Reading a nanobody's contacts on a winged helix-turn-helix regulator

The target is a winged helix-turn-helix transcriptional regulator from Kitasatospora purpeofusca, and the binder is a nanobody. The site poses a mixed chemical problem. Target residues W31, L32 and L95 offer greasy surface, while E34, D100 and D107 bring negative charge, R46 brings positive charge, and H103 adds an aromatic ring. A binder must cover the greasy part and answer the charges around it. The structures and outcomes here are all computed, not measured, so treat them as likely but unverified.

Target: MTRSQAVKLDVCGVTAVVAVIDGKWKTSLLWLLEAGPQRPAEIRRRLPGLSEKVLTQALREMESDGLVHREVHDVLPLKTVYSLTDFGRRLSVALGPVSDLGHERLDRLTAERAEQAGRVGQVGQVGQVGQVESSAS

Starting nanobody: QVQLVESGGGLVQAGGSLRLSCAASGSTFRYYDMGWYRQAPGKQRDFLAVINYDGITIYADSVKGRFTISRDNAKNTAYLQMNSLKVEDTAVYYCAARKFGSSGTQYWGQGTQVTVSS

Predicted structure:
């Protein structure tokens, strides 16, 4: 059973799309391939920590899911080049607003952690030194 | 809405160095890809370098090894360090910003002139 044959066909559109970007590296690969067609060796140089095995797996899954097109140039030595399909390019554009929402969430979480750290620091200051200090900033 | 202002351009002797700065205002800088382009008179605007929020960089072959892009998210500023400058590097240099997935650059600076004399 291929990856595409395992997809349930009676799910909502969001569920269907999320399934194709599942994994650690696929959004980074979309980002790189927006810059144009690239060979696997170029991709690996630009994404430190991405092994050849993991890259090969991710690219094959993205090809099976219709996000990338694999082309073999018949000029020697043979060169394999990956590029975005029309669907892959349109998915990348659709992820822009999703990324914006993600950044709002990250900003909120950063602010919550800074507030909690500031509250813990103030309690520590009062309990630690016995000084009453309202140094507002 | 993001405003980009380049600085650091000027006249420099061949073999010299310049550091361009791009100050961003009006939006959250750290989530944009920041890029540098240049345009000589009568030519198309050429891509030079881009850096994403993770610090991953892509360089045009013509400047690889001589130019270094960087960013300082705390100062909302991108930089282009240009070393071993050549007369052929003479151009107006533009800072650019784009979001993930946009079909092109969303914001451009006004440009800063770099002139390399022999």

Residues are numbered sequentially along each chain, not by an antibody scheme. The starting nanobody is the first parent sequence. A variant becomes the new parent only if it is predicted to bind better; otherwise the parent stays as it was.

Does T to P at position 28 with R to Q at position 30 make this nanobody a weaker binder of the target? In the parent, T28 only grazes the target's D107, while R30 forms a salt bridge with it.

Yes, weaker, by prediction. The model finds no reliable placement for either new side chain. A likely factor is charge: glutamine is neutral and cannot keep the salt bridge with D107. The parent is unchanged.

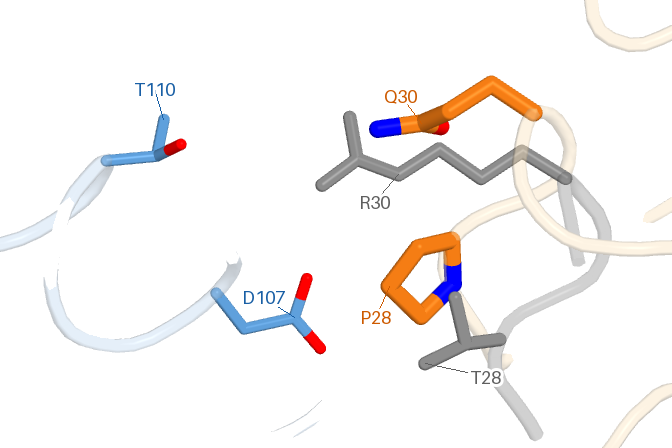
T28P and R30Q on the binder, old side chains gray and new ones orange, near target residues D107 and T110 in blue. Here and below, any dashes link polar atoms that lie close in one sampled model; the text counts only contacts that most of the models share.

How do N to V at position 52 and K to Y at position 99 affect recognition of the target? N52 packs against the target's W31, and K99 forms a salt bridge with its D100.

Predicted recognition suffers badly. No trustworthy contacts emerge for V52 or Y99. Tyrosine carries no positive charge to pair with D100, which may explain part of the loss, though the two replacements are not separated.

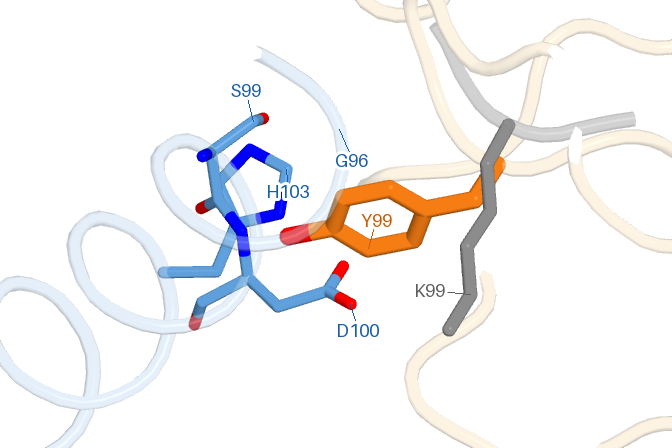
K99Y, laid onto the earlier design's pose, near target residues G96, S99, D100 and H103.

Suppose you are deciding whether to order the variant with K to N at position 99 and F to L at position 100. Does it bind better or worse than the parent? K99 pairs with the target's D100, and F100 packs on W31 and L95.

Worse; predicted binding drops by a large margin, and the new contacts cannot be read with confidence. Asparagine is polar but uncharged, so losing the attraction to D100 is a plausible cause. Leucine's share remains unknown.

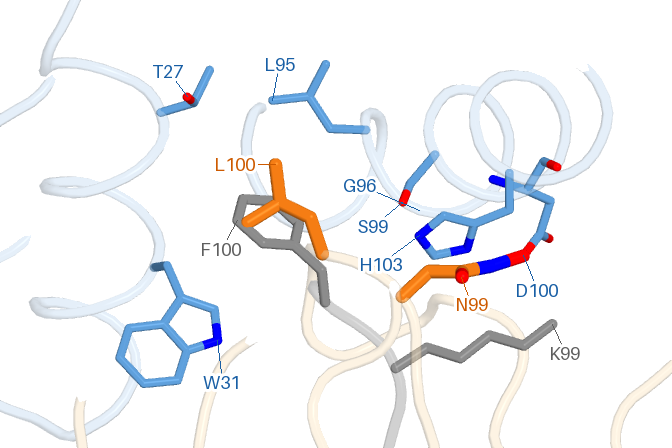
K99N and F100L near target residues T27, W31, L95, G96, S99, D100 and H103.

What is the expected binding outcome of Y to A at position 31 with D to G at position 33? Y31 packs on the target's H103 and D107 and hydrogen-bonds to D107. D33 packs on W31 and hydrogen-bonds to it.

Likely comparable to the parent, which is retained. The modelled pose shifts: A31 still packs on H103, but G33 has only slight contact with W31. Elsewhere, the binder's I56 gains packing on P48, and R98 packs on W31 and hydrogen-bonds to its backbone, while I58 loses its packing on W31. The new contacts may offset the lost ones.

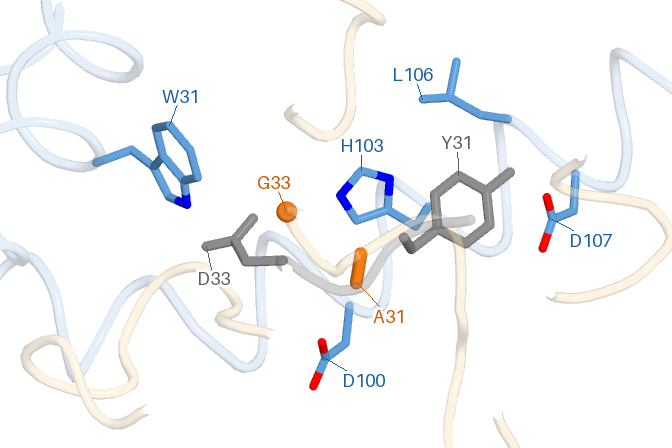
Y31A and D33G near target residues W31, D100, H103, L106 and D107.

How does Y to V at position 31 with G to Y at position 101 look for binding? Y31 contacts H103 and D107 on the target, while G101 lies lightly against E34, S92 and V93.

Poor; binding is predicted to deteriorate. Neither new residue has a dependable modelled position. Tyrosine is far bulkier than glycine, so crowding at position 101 is one possible reason.

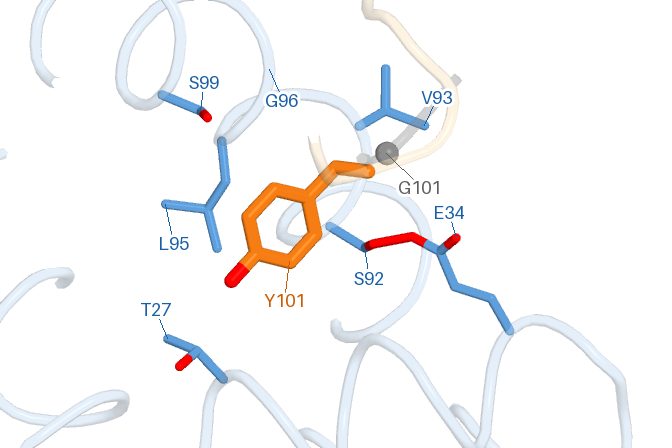
G101Y near target residues T27, E34, S92, V93, L95, G96 and S99.

Would ordering F to I at position 100 with G to I at position 101 give a better binder than the parent? F100 packs on the target's W31 and L95; G101 makes light contact with E34, S92 and V93.

No, a much worse binder is predicted, with no clear view of the new contacts. Isoleucine is greasy but not aromatic, so it may be a poor stand-in for phenylalanine beside W31. The added bulk at position 101 could matter too.

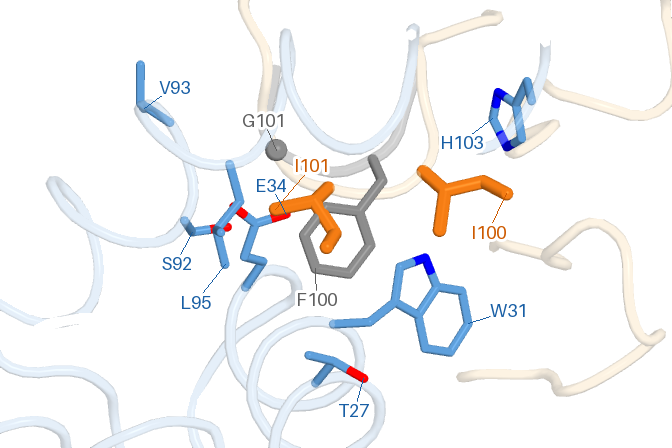
F100I and G101I near target residues T27, W31, E34, S92, V93, L95 and H103.

Does Y to K at position 31 with G to S at position 101 make this a weaker binder? The parent's Y31 packs on the target's H103 and D107 and hydrogen-bonds to D107, and G101 sits lightly by E34, S92 and V93.

Yes, weaker, the model predicts, and it leaves both new side chains uncertain. Lysine's positive charge might seem suited to D107, but the contacts do not show why the pair falls short.

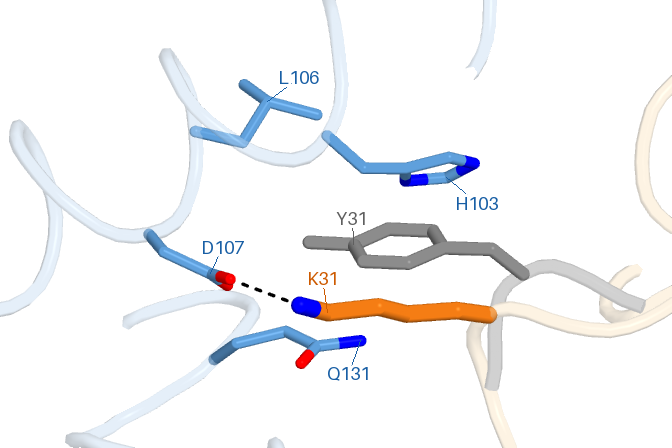
Y31K near target residues H103, L106, D107 and Q131.

What happens to recognition with Y to K at position 31 and K to E at position 99? Y31 contacts H103 and D107; K99 forms its salt bridge with the target's D100.

Predicted recognition suffers severely, and the new interface is unresolved. Glutamate places a negative charge where the binder had faced D100 with a positive one, so repulsion is a reasonable inference. The same lysine at position 31 is present in the previous variant, with a different partner.

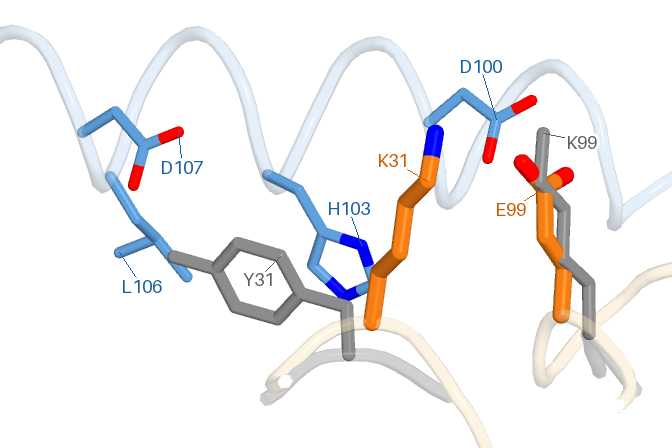
Y31K and K99E, laid onto the earlier design's pose, near target residues D100, H103, L106 and D107.

Is the variant with Y to F at position 31 and R to S at position 98 worth ordering over the parent? Y31 packs on H103 and D107 and hydrogen-bonds to D107, while R98 forms a salt bridge with the target's E34.

It looks worse; predicted binding drops. The replacements have no well-supported contacts. Serine lacks the positive charge that suits E34, a possible reason, but phenylalanine also removes tyrosine's hydroxyl, and the pair cannot tell the effects apart.

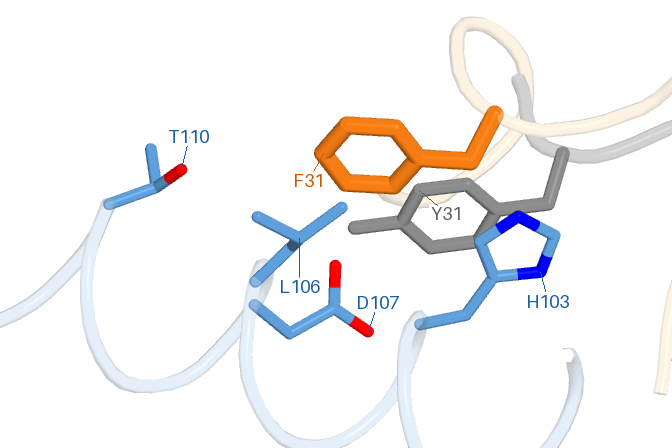
Y31F near target residues H103, L106, D107 and T110.

What should be expected of I to K at position 56 with R to F at position 98? I56 lightly touches the target's W31, R46 and L47, and R98 pairs with E34.

Likely impaired, and strongly so. The model does not settle the new contacts. Lysine brings positive charge towards the target's positive R46, so like-charge repulsion may contribute.

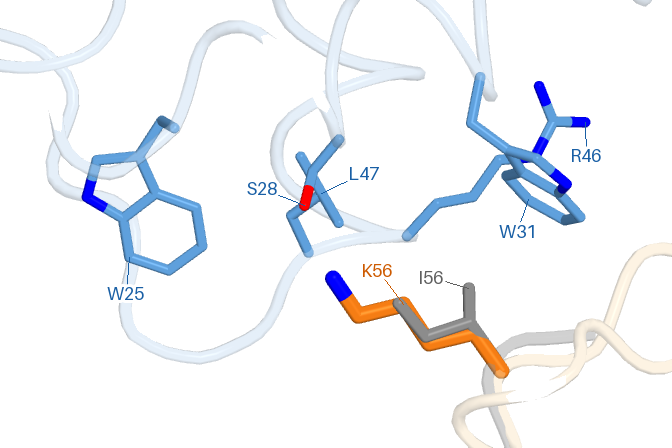
I56K, laid onto the earlier design's pose, near target residues W25, S28, W31, R46 and L47.

How does Y to S at position 31 with F to N at position 100 look? Y31 serves H103 and D107, and F100 packs on the target's W31 and L95.

Poor; a large loss of binding is predicted, without a dependable picture of the new contacts. Asparagine is polar and lacks an aromatic ring, which probably suits the greasy surface of W31 and L95 less well.

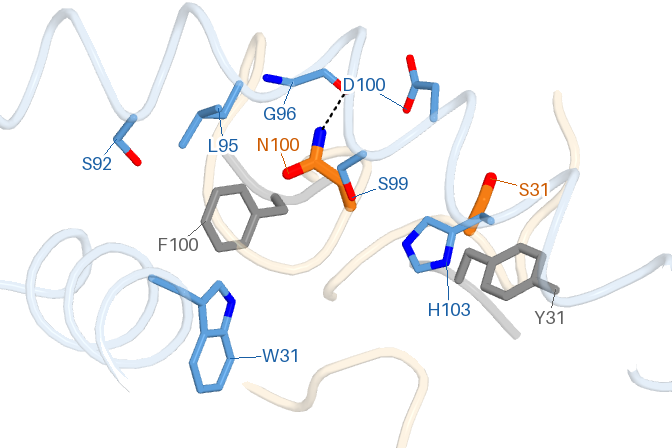
Y31S and F100N near target residues W31, S92, L95, G96, S99, D100 and H103.

Would D to N at position 33 with F to I at position 100 give a better binder? D33 packs on and hydrogen-bonds to the target's W31, which F100 also covers along with L95.

No, a far worse one is predicted, and the new contacts stay unclear. Loss of the aromatic ring at position 100 is again a plausible reason, but the role of N33 is not isolated.

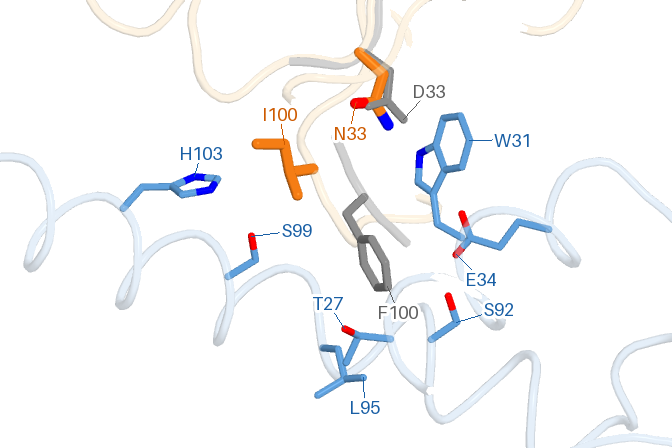
D33N and F100I, laid onto the earlier design's pose, near target residues T27, W31, E34, S92, L95, S99 and H103.

Does Y to N at position 31 with I to S at position 58 weaken the binder? Y31 contacts H103 and D107, and I58 packs on the target's W31, L32 and R46.

No, predicted binding is about unchanged, so the parent stays. The pose shifts. N31 packs on H103 and hydrogen-bonds to D100 and H103, while S58 keeps packing only on R46. The binder's R30 and Y53 also gain packing on H103, and F100 on E34. Asparagine's polarity may help to compensate for what is lost.

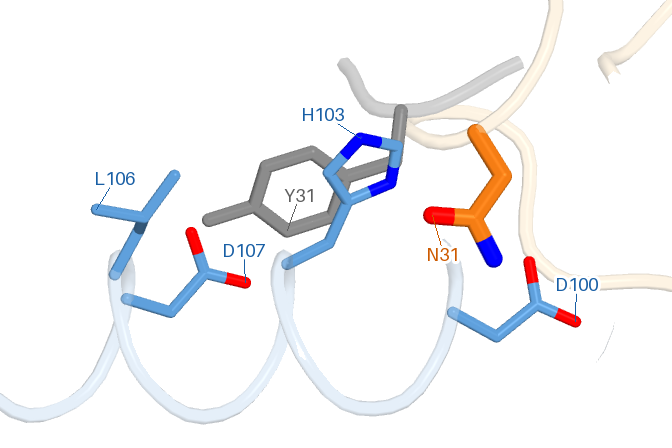
Y31N near target residues D100, H103, L106 and D107.

How do S to R at position 102 and Q to D at position 106 affect recognition? Neither S102 nor Q106 has a steady contact with the target in the parent.

Predicted recognition improves, and both replacements are carried forward in a new parent. R102 forms a salt bridge with the target's D100, a sensible pairing of opposite charges that may help. D106 still makes no steady contact. Elsewhere, R30 gains a hydrogen bond to T110, and Y31 gains packing on L106 and a hydrogen bond to the backbone of H103.

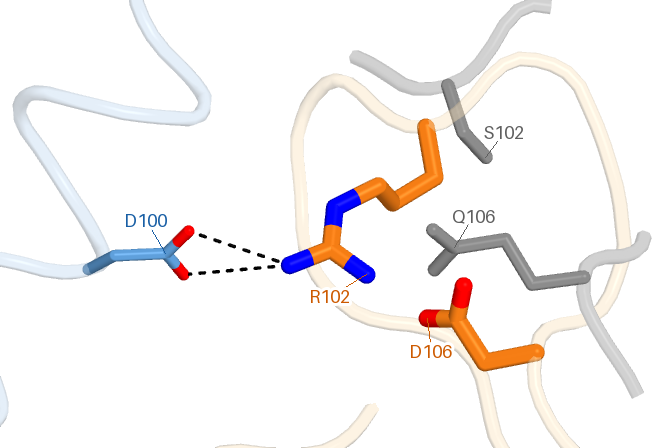
S102R and Q106D near target residue D100.

Against this new parent, is Y to R at position 31 with T to S at position 57 better or worse to order? Y31 now packs on H103, L106 and D107, with hydrogen bonds to D107 and to the backbones of H103 and D107. T57 just brushes the target's R46.

Worse; predicted binding falls sharply, and the new contacts are not resolved. Arginine has the charge to attract D107 but no aromatic ring, which may be part of the reason. The parent remains the one carrying R102 and D106.

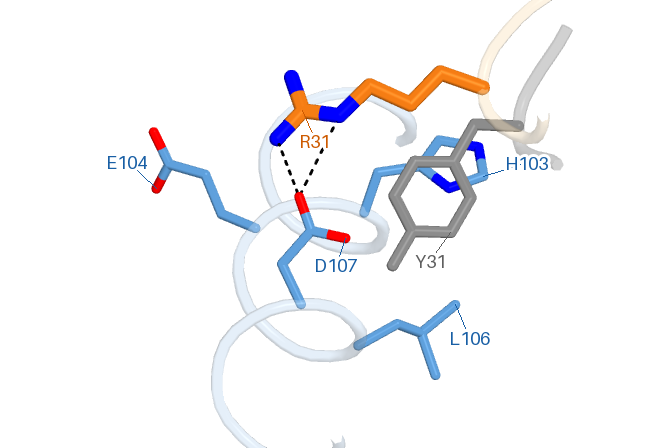
Y31R near target residues H103, E104, L106 and D107.

What is the expected outcome of Y to S at position 53 with R to K at position 98? Y53 has no steady target contact, and R98 forms a salt bridge with the target's E34.

Likely improved relative to the parent, so both replacements are carried forward. Yet neither S53 nor K98 makes a steady contact, and the binder's K64 now lies near the like-charged R45. The contacts do not explain this predicted gain.

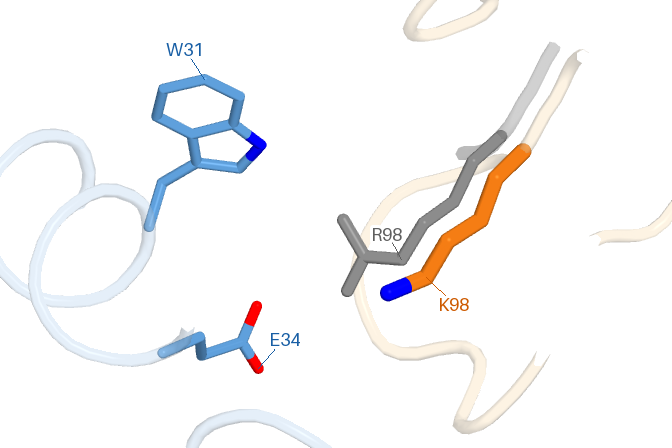
R98K near target residues W31 and E34.

How does R to K at position 30 with T to F at position 105 look for binding? R30 forms a salt bridge with the target's D107, and T105 has no steady contact.

Promising: binding is predicted to improve, and both replacements join the parent. K30 now barely meets T110, and F105 still has no steady contact. The salt bridge between R102 and D100 is lost, as is the closeness of K64 to R45. Again, the contacts leave the gain largely unexplained.

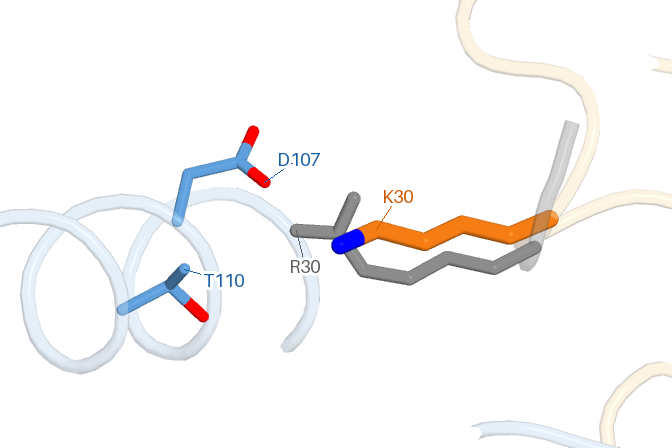
R30K near target residues D107 and T110.

This last parent is the overall best, and it is predicted to bind far better than the starting nanobody. It carries K30, S53, K98, R102, F105 and D106, and its modelled interface is moderately confident.

Final nanobody: QVQLVESGGGLVQAGGSLRLSCAASGSTFKYYDMGWYRQAPGKQRDFLAVINSDGITIYADSVKGRFTISRDNAKNTAYLQMNSLKVEDTAVYYCAAKKFGRSGFDYWGQGTQVTVSS

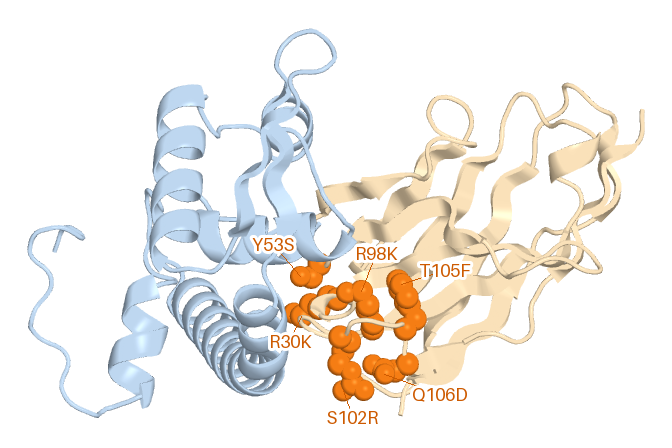
The whole final complex, target pale blue and binder pale orange, with the side chains that differ from the start as orange spheres.

What does this target want from a binder? The predictions favor an aromatic, greasy centre: F100 covers W31 and L95, and leucine, isoleucine and asparagine there all accompany large predicted losses. V50, N52, I56 and I58 add packing around W31, with I56 and I58 also reaching L32 and R46. A positive K99 suits D100; neutral or negative replacements all appear in much worse variants.

Tyrosine is the favored choice at position 31, where it meets H103, L106 and D107. Alanine and asparagine are tolerated in shifted poses, but lysine and arginine do not do well. D33 contacts W31, though glycine is tolerated in one pair. Keeping glycine at position 101 looks prudent, since every variant that replaces it is predicted to be worse.

At positions 30 and 98, lysine is acceptable even without the original salt bridges, whereas neutral replacements accompany losses. It also seems wise to avoid extra positive charge near R46. Because every variant changes two residues at once, these lessons about single positions remain tentative, and the gains from the last two pairs have no clear explanation in the contacts.